The target was YybR, a putative HTH-type transcriptional regulator from bacteria.

Target sequence: MDDNLSLFGKCPVTTAQKVISGKWAIVIFYNLYSGTKRFGELQKLIPGITQAMLTSQLRSLEGYGLINRVVYPEVPPKVEYSLTEIGNKFIPVLKSLENWGSEYISYIKSEKK

Starting nanobody, numbered sequentially along the chain: EVQLVESGGGLVQPGGSLRLSCAASGFTVGDYIMSWVRQAPGKGLEWVSYILDSNGKTNYADSVKGRFTISRDNSKNTLYLQMNSLRAEDTASYYCARVDEEKESFDVWGQGTLVTVSS

Computed backbone of the complex, before any changes:
């Protein structure tokens, strides 16, 4: 991991690996593909994620410029998340990962011991 | 143990300026979305401004945009609201508050500081 960080911004594969390396990053992308979500909506859509995990992952993706966070001027406050332009360009990659995942699930089932 | 304490309120003439301070203890202001909220006498709460935890982006209510500036000093763990070109309609108790994103609420409030804009 640390060796890969030295190539960040220089090697495309290393850069991509870094920005999607969070435990829940790909799943968050998947759930934001369908549209803008609030924090509570994302938490419900991602079984097993805690508030702390979701916060950390959202801040990381925001720091890489992959998602937008919009806080509305309301009482009580409303906070929404959506994909940025560059974040949306990840969607074809996500679809390829989903296809491969389906194949791998079939492989796991056929290798049952 | 978590506290927010506002100060800097007072009486000011229309067109004047005032800077509010909000000292935080028990947590780091830079780790949270922080907000200023006000309540005019006999009225409900009105959101004024926020500052984001990570990148420090700010936003303002339309009624104060261009006149008020939210900022923070992480070394002093203090949030500020610079209020310029004050108007009578800005008269209110001003509160700083910490945002809880999960609950979409303000989970820590200060006690407020009164700003009166009067000739």
């Amino acid at each position: 991991m640390d060796d890969n960080l030295s190539l960040f911004g220089k090697c495309p594969v290393t850069t991509a690996q870094k920005v999607i390396s969070g435990k829940w990053a790909i799943v968050i992308f998947y759930n934001l593909y369908s549209g803008t979500k609030r924090f509570g909506e994302l938490q419900k859509l991602i079984p097993g994620i805690t508030q702390a995990m979701l916060t950390s992952q959202l801040r990381s993706l925001e720091g890489y410029g992959l998602i937008n966070r919009v806080v509305y001027p309301e009482v009580p406050p409303k906070v929404e998340y959506s994909l940025t332009e560059i974040g949306n360009k990840f969607i074809p990659v996500l679809k390829s990962l989903e296809n491969w995942g389906s194949e791998y699930i079939s492989y796991i089932k056929s290798e049952k011991k | 143990e978590v506290q927010l304490v506002e100060s800097g309120g007072g009486l000011v003439q229309p067109g004047g300026s005032l800077r509010l301070s909000c000292a935080a203890s028990g947590f780091t202001v830079g780790d949270y979305i922080m907000s200023w909220v006000r309540q005019a006498p006999g009225k409900g709460l009105e959101w004024v401004s926020y500052i984001l935890d990570s990148n420090g982006k700010t936003n303002y209510a339309d009624s104060v945009k261009g006149r008020f500036t939210i900022s923070r000093d992480n070394s002093k763990n203090t949030l500020y609201l610079q209020m310029n070109s004050l108007r009578a309609e800005d008269t209110a108790s001003y509160y700083c508050a910490r945002v809880d994103e999960e609950k979409e609420s303000f989970d820590v409030w200060g006690q407020g500081t009164l700003v009166t804009v009067s000739s």

The structures were all computed rather than measured, so take every effect on binding as a prediction.

## Candidate 1

With V99L and E101S introduced into the binder's CDR3, binding was predicted to improve. Leucine stayed against target P77, as valine had. E101 had formed salt bridges with target R59 and R69 and touched V79 and Y81, whereas serine simply hydrogen-bonded to R69. Meanwhile, binder E102 took over the bridge to R59, and E104 reached the backbone of target V79. Although CDR2 lost some contacts, the loop may have settled better with a smaller residue at 101. Both substitutions were carried forward.

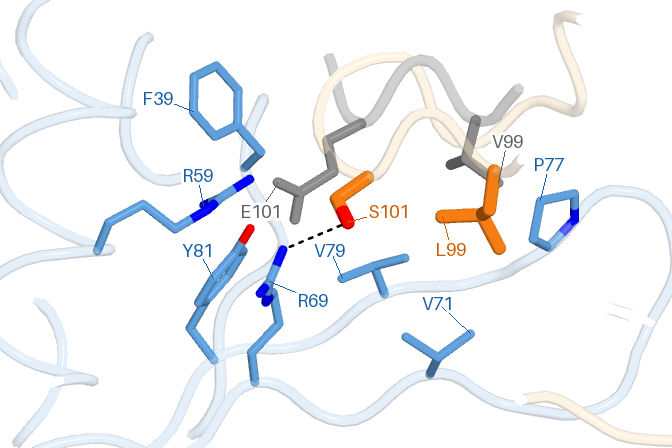
E101S and V99L near target R59, R69 and P77, with old side chains in gray, new ones in orange and target residues in blue. Here and below, any dashes link polar atoms that lie close in one sampled model; some don't hold up in repeat predictions, and the text doesn't count them.

## Candidate 2

I33D in CDR1 and L99W in CDR3 made predicted binding far weaker. I33 had only grazed target R69 and V71, and L99 had rested against P77. The variant could not be placed reliably, so we had no new contacts to inspect. Tryptophan may have been too bulky, or aspartate poorly suited to the neighborhood of a valine.

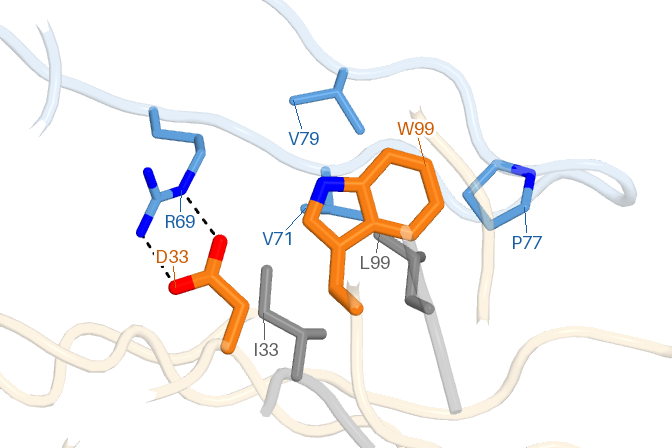
L99W and I33D with target R69, V71, P77 and V79.

## Candidate 3

L52V in CDR2 and S101W, placed in the best design so far, shifted predicted binding sharply for the worse. L52 had lightly brushed target R69 and V71, while S101 had hydrogen-bonded to R69. No dependable complex emerged. Putting an indole ring where a small hydroxyl had fitted plausibly crowded the loop, though the shorter residue at 52 could also have contributed.

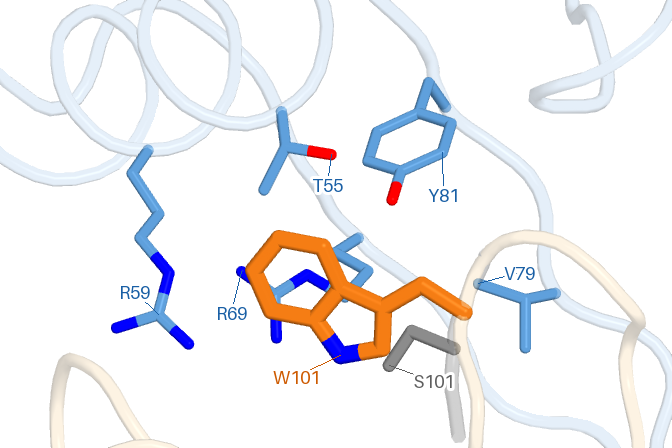
S101W among target R59, R69, V79 and Y81.

## Candidate 4

Y50Q and L52Y, both in CDR2, gave a binder predicted to be tighter than the best design so far. Glutamine preserved what Y50 had done, lying against target V71 and hydrogen-bonding to its backbone. At 52, a glancing leucine became a tyrosine that met V71 and hydrogen-bonded to the backbone at R69 and V71. Binder L99 now reached V71 too. An exposed strand offers backbone partners right beside greasy side chains, and tyrosine can use both, which probably helped. We carried the pair forward.

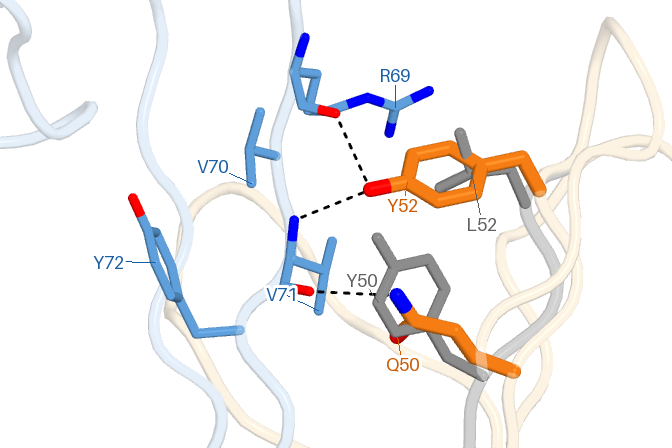
L52Y and Y50Q beside the target segment from R69 to Y72.

## Candidate 5

For predicted binding, E102M and S105L in CDR3 were very harmful. E102 had leaned against target F39 and T55 and formed a salt bridge with R59. Methionine touched F39 and Q51 but, being neutral, could not replace that bridge. Position 105 hardly reached target P77 as either serine or leucine, so the lost charge pair seemed the likelier cause.

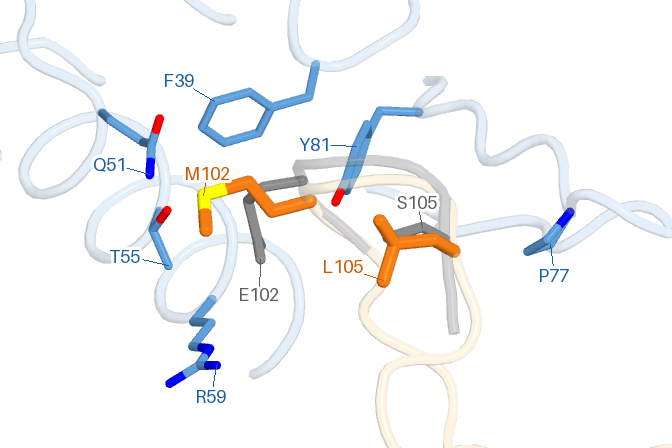
E102M and S105L with target F39, Q51, T55, R59 and P77.

## Candidate 6

The variant with L99F and S105P performed far worse in the predictions than the best design so far. L99 had nestled against target V71 and P77, while S105 sat at the margin. The new binding arrangement was too uncertain to read. A rigid ring might not have fitted the leucine's space, and proline could have bent CDR3 out of shape.

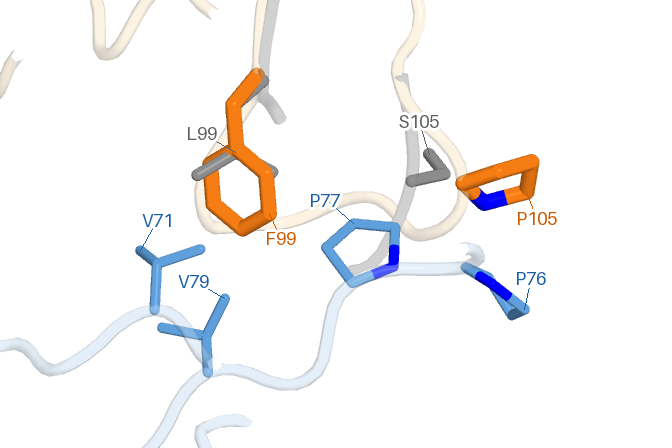
L99F and S105P near target V71 and P77, with the variant overlaid on the earlier pose.

## Candidate 7

When I33E and S101M went into the binder, binding was predicted to weaken greatly. Both original residues had engaged target R69, I33 by close contact and S101 by a hydrogen bond. Glutamate might look like a natural partner for that arginine, yet no reliable placement was found. Methionine's extra length and missing hydroxyl offered one explanation, but the two effects could not be separated.

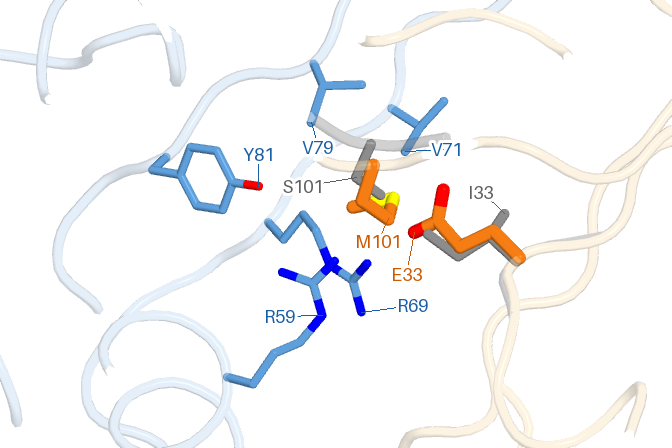
S101M and I33E around target R59, R69 and V71, superimposed on the earlier pose.

## Candidate 8

Y52M and L99R made the computed binding much weaker. Y52 had hydrogen-bonded to the target strand, and both residues had covered target V71. The model could not settle on a complex. Methionine lacks tyrosine's hydroxyl, and arginine would bring a charge to the nonpolar patch at V71 and P77, so either could have been responsible.

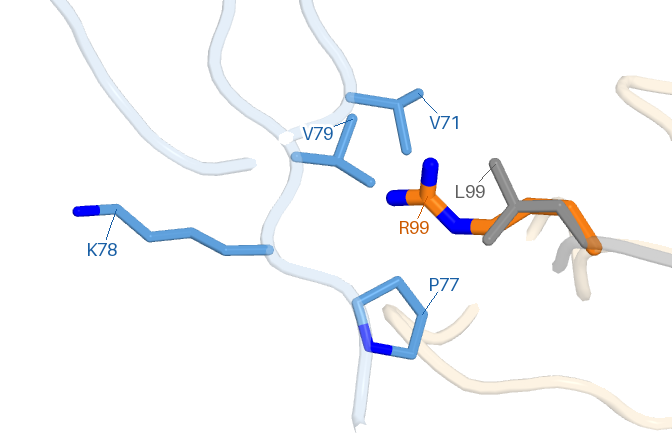
L99R near target V71, P77, K78 and V79, overlaid on the earlier pose.

## Candidate 9

Placed in the best design so far, Y52P and K103R in CDR3 shifted predicted binding unfavorably. Proline made no consistent contact with the target, giving up tyrosine's backbone hydrogen bonds and its cover of V71. Binder Q50 also lost its hydrogen bond to V71. Since lysine and arginine at 103 both merely skimmed target Q51, the loosened grip of CDR2 probably explained the decline.

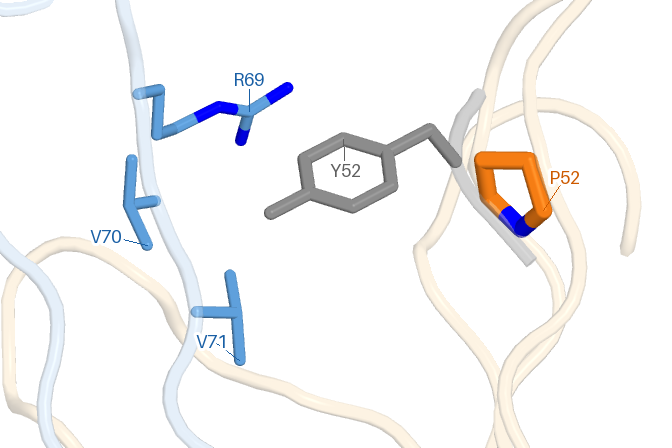
Y52P beside target R69, V70 and V71.

## Candidate 10

E102Y and S105Y gave a binder expected to be much looser than the best design so far. Y102 spread across target T55, L58, R59, E62, R69 and Y81, with hydrogen bonds to E62 and Y81, while Y105 stayed peripheral. But the salt bridge to R59 was gone, as were the hydrogen bonds from binder Y52 and the S101 side chain to R69. Evidently a broader footprint did not make up for those specific pairings.

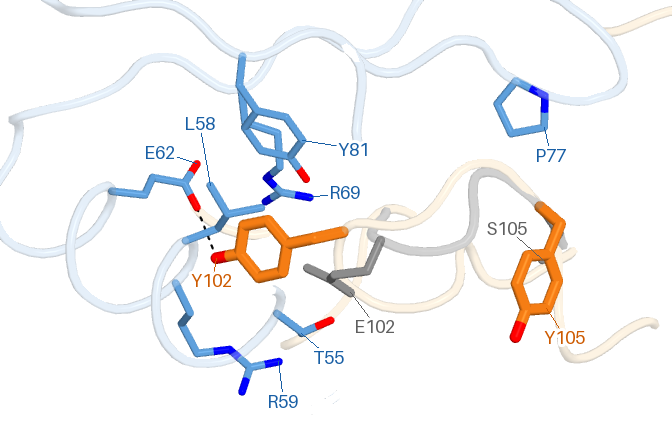
E102Y and S105Y with target T55, R59, E62, R69 and P77, with the old binder laid onto the new pose.

## Candidate 11

For modeled binding, Q50E and F106G at the end of CDR3 were severely harmful. Q50 had hydrogen-bonded to the backbone of target V71, and F106 had lain against V75 and P77 in the target's loop. The variant had no trustworthy docked structure. Glycine removed a whole hydrophobic ring, while glutamate put a charge beside a valine, and both changes could have been costly.

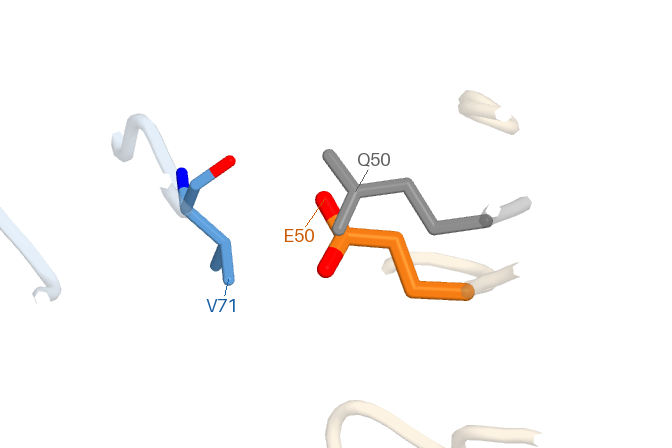
Q50E next to target V71.

## Candidate 12

The S101A and E102Q variant was predicted to perform far worse than the best design so far. Alanine touched target V79 but lost serine's hydrogen bond to R69. Glutamine stayed against F39 and hydrogen-bonded to Q51 and T55, giving up the salt bridge to R59. Binder D53 picked up that arginine, apparently without compensating. These conservative changes suggested that the hydroxyl, the charge or both mattered beyond side-chain shape.

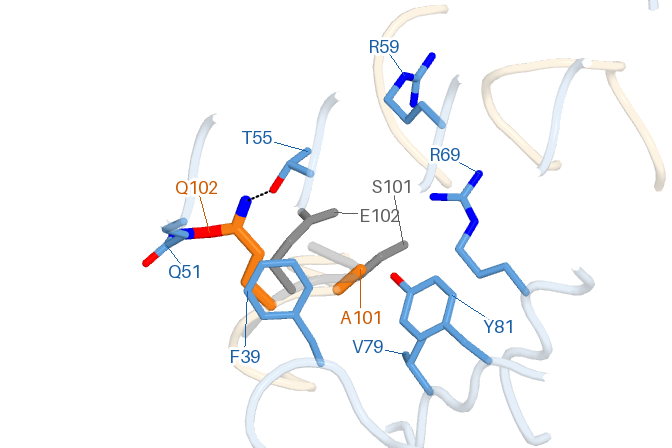
E102Q and S101A with target F39, Q51, T55, R59, R69 and V79.

## Candidate 13

With S101Q and S105V introduced, predicted binding weakened greatly. Glutamine kept the hydrogen bond to target R69 and added contact with V79, while valine remained almost out of reach of P77. Next door, however, binder E102 moved from target T55 toward Q51 and lost its bridge to R59. The longer residue at 101 may have displaced its neighbor.

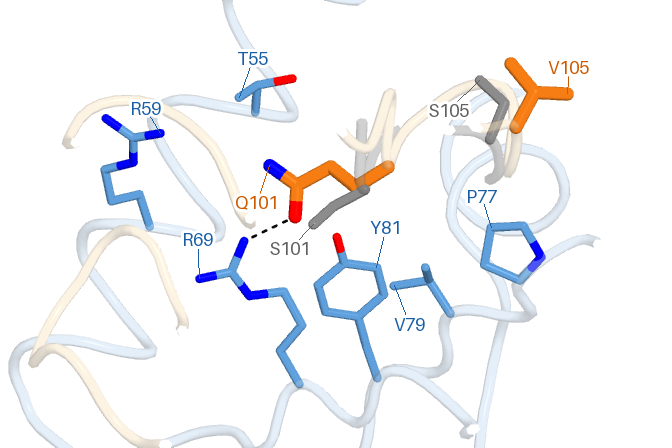
S101Q and S105V near target R59, R69, P77 and V79.

## Candidate 14

Y52D and L99S made predicted binding far weaker. The original pair had covered target V71, with Y52 bonding to the strand's backbone and L99 also meeting P77. No convincing binding position remained. Short polar side chains would probably have left that hydrophobic surface poorly covered.

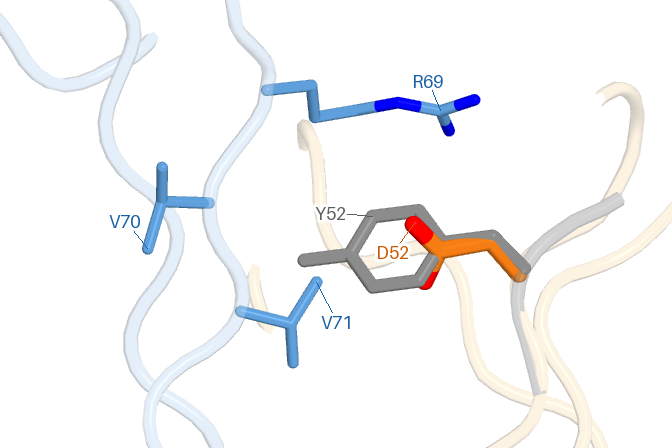
Y52D beside target R69, V70 and V71, with the variant superimposed on the earlier pose.

## Candidate 15

S101N and E102I, placed in the best design so far, shifted computed binding strongly downward. Asparagine only brushed target R69, V79 and Y81, without serine's hydrogen bond. Isoleucine touched F39 and Q51 but offered R59 no opposite charge. Releasing both arginines was the likely cost, and contact with F39 again seemed insufficient.

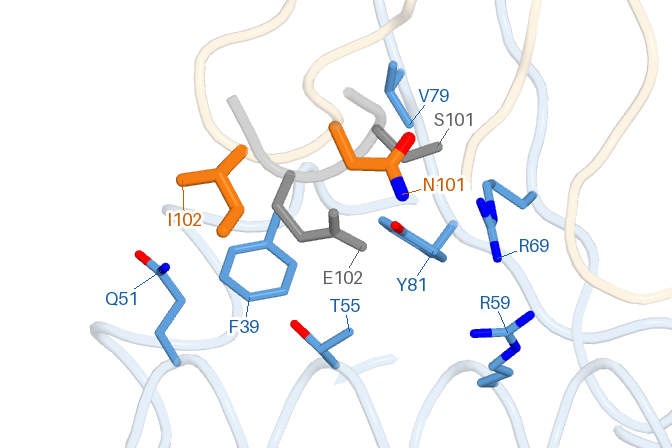
E102I and S101N with target F39, Q51, R59, R69 and Y81.

## Candidate 16

Q50L and F106W gave a binder predicted to hold more tightly than the best design so far. Leucine surrendered the backbone hydrogen bond to target V71 but lay against both V71 and P73. Tryptophan kept P77, exchanged V75 for P73, and hydrogen-bonded to the backbone of E74. Framework residues V37 and W47 lost contact with target V75 and E74, respectively. Prolines pair well with aromatic rings, and tryptophan also carries a hydrogen-bond donor, so the pair plausibly suited this loop better. Both were carried forward.

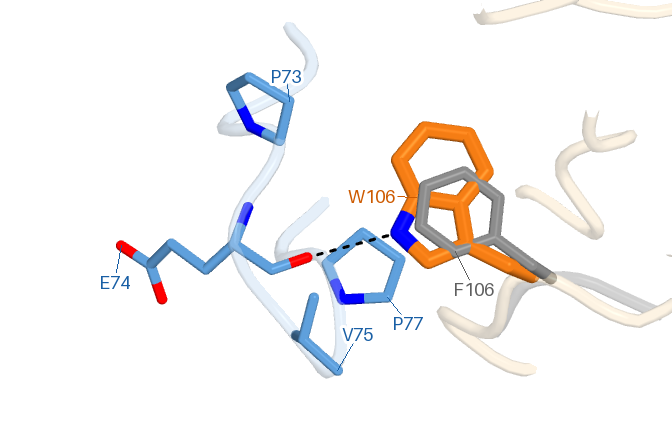
F106W with target P73, E74, V75 and P77.

## Candidate 17

For predicted binding, I33L and D53S in CDR2 were harmful. Leucine touched target V71, whereas isoleucine had touched R69. Serine removed a like-charge encounter with target E62, but reduced the salt bridge with R69 to a hydrogen bond. The attraction may have been worth more than the repulsion cost, although the change at 33 could have shared the blame.

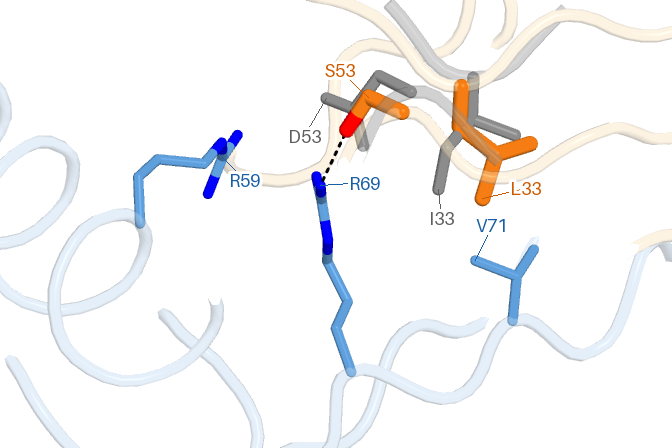
D53S and I33L near target R59, R69 and V71.

## Candidate 18

The variant carrying L99V and E102F was predicted to perform far worse than the best design so far. Leucine had spanned target V71, P77 and V79, while valine scarcely reached P77. Phenylalanine retained F39 but lost T55 and the bridge to R59. Binder L50 and W106 also let go of target P73, and W106 lost its hydrogen bond to E74. The damage thus appeared to spread beyond the substituted positions.

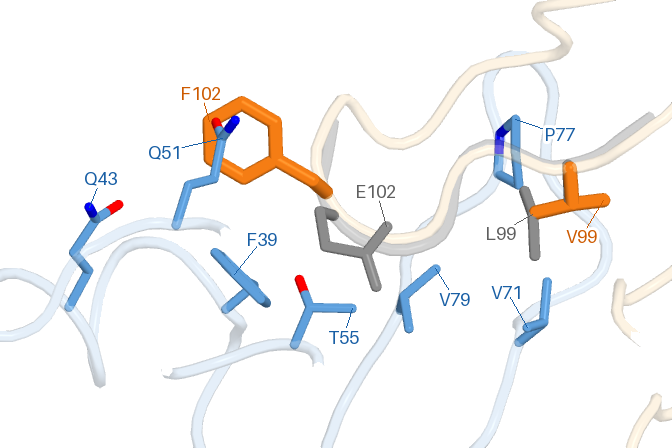
E102F and L99V with target F39, T55, V71, P77 and V79.

## What the predictions favored

The best design overall was candidate 16, carrying Y50L, L52Y, V99L, E101S and F106W relative to the start. It was predicted to bind far better than the starting nanobody, with a confidently modeled interface.

Final sequence: EVQLVESGGGLVQPGGSLRLSCAASGFTVGDYIMSWVRQAPGKGLEWVSLIYDSNGKTNYADSVKGRFTISRDNSKNTLYLQMNSLRAEDTASYYCARLDSEKESWDVWGQGTLVTVSS

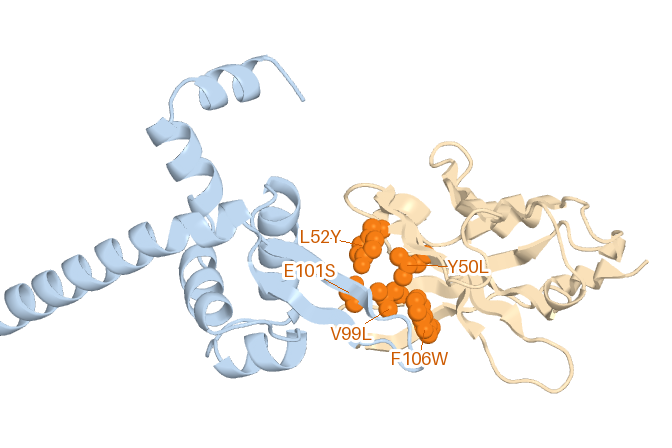
The whole final complex, with the target in pale blue, the binder in pale orange and side chains that differ from the start as orange spheres.

Because substitutions came in pairs, the preferences at individual positions remained inferences. Over the target's hydrophobic stretch of V71, P73, P77 and V79, the predictions favored leucines at binder positions 50 and 99, with framework W47 alongside. They also favored aromatic residues able to hydrogen-bond to the target backbone, tyrosine at 52 and tryptophan at 106.

At the target's arginines, the favored arrangement put binder E102 against R59, and D53, I33 and a small hydroxyl-bearing S101 against R69. Binder E104, never varied, paired with target R38 and bonded to the backbone of V79. Positions 103 and 105 offered little contact.

The predictions argued against neutralizing 102, enlarging 101 or removing its hydroxyl, putting rings or polar groups at 99, and stripping the aromatic side chains from 52 or 106. Overall, they favored closely fitted cover for the target's valines and prolines, with acidic partners kept in reach of its arginines.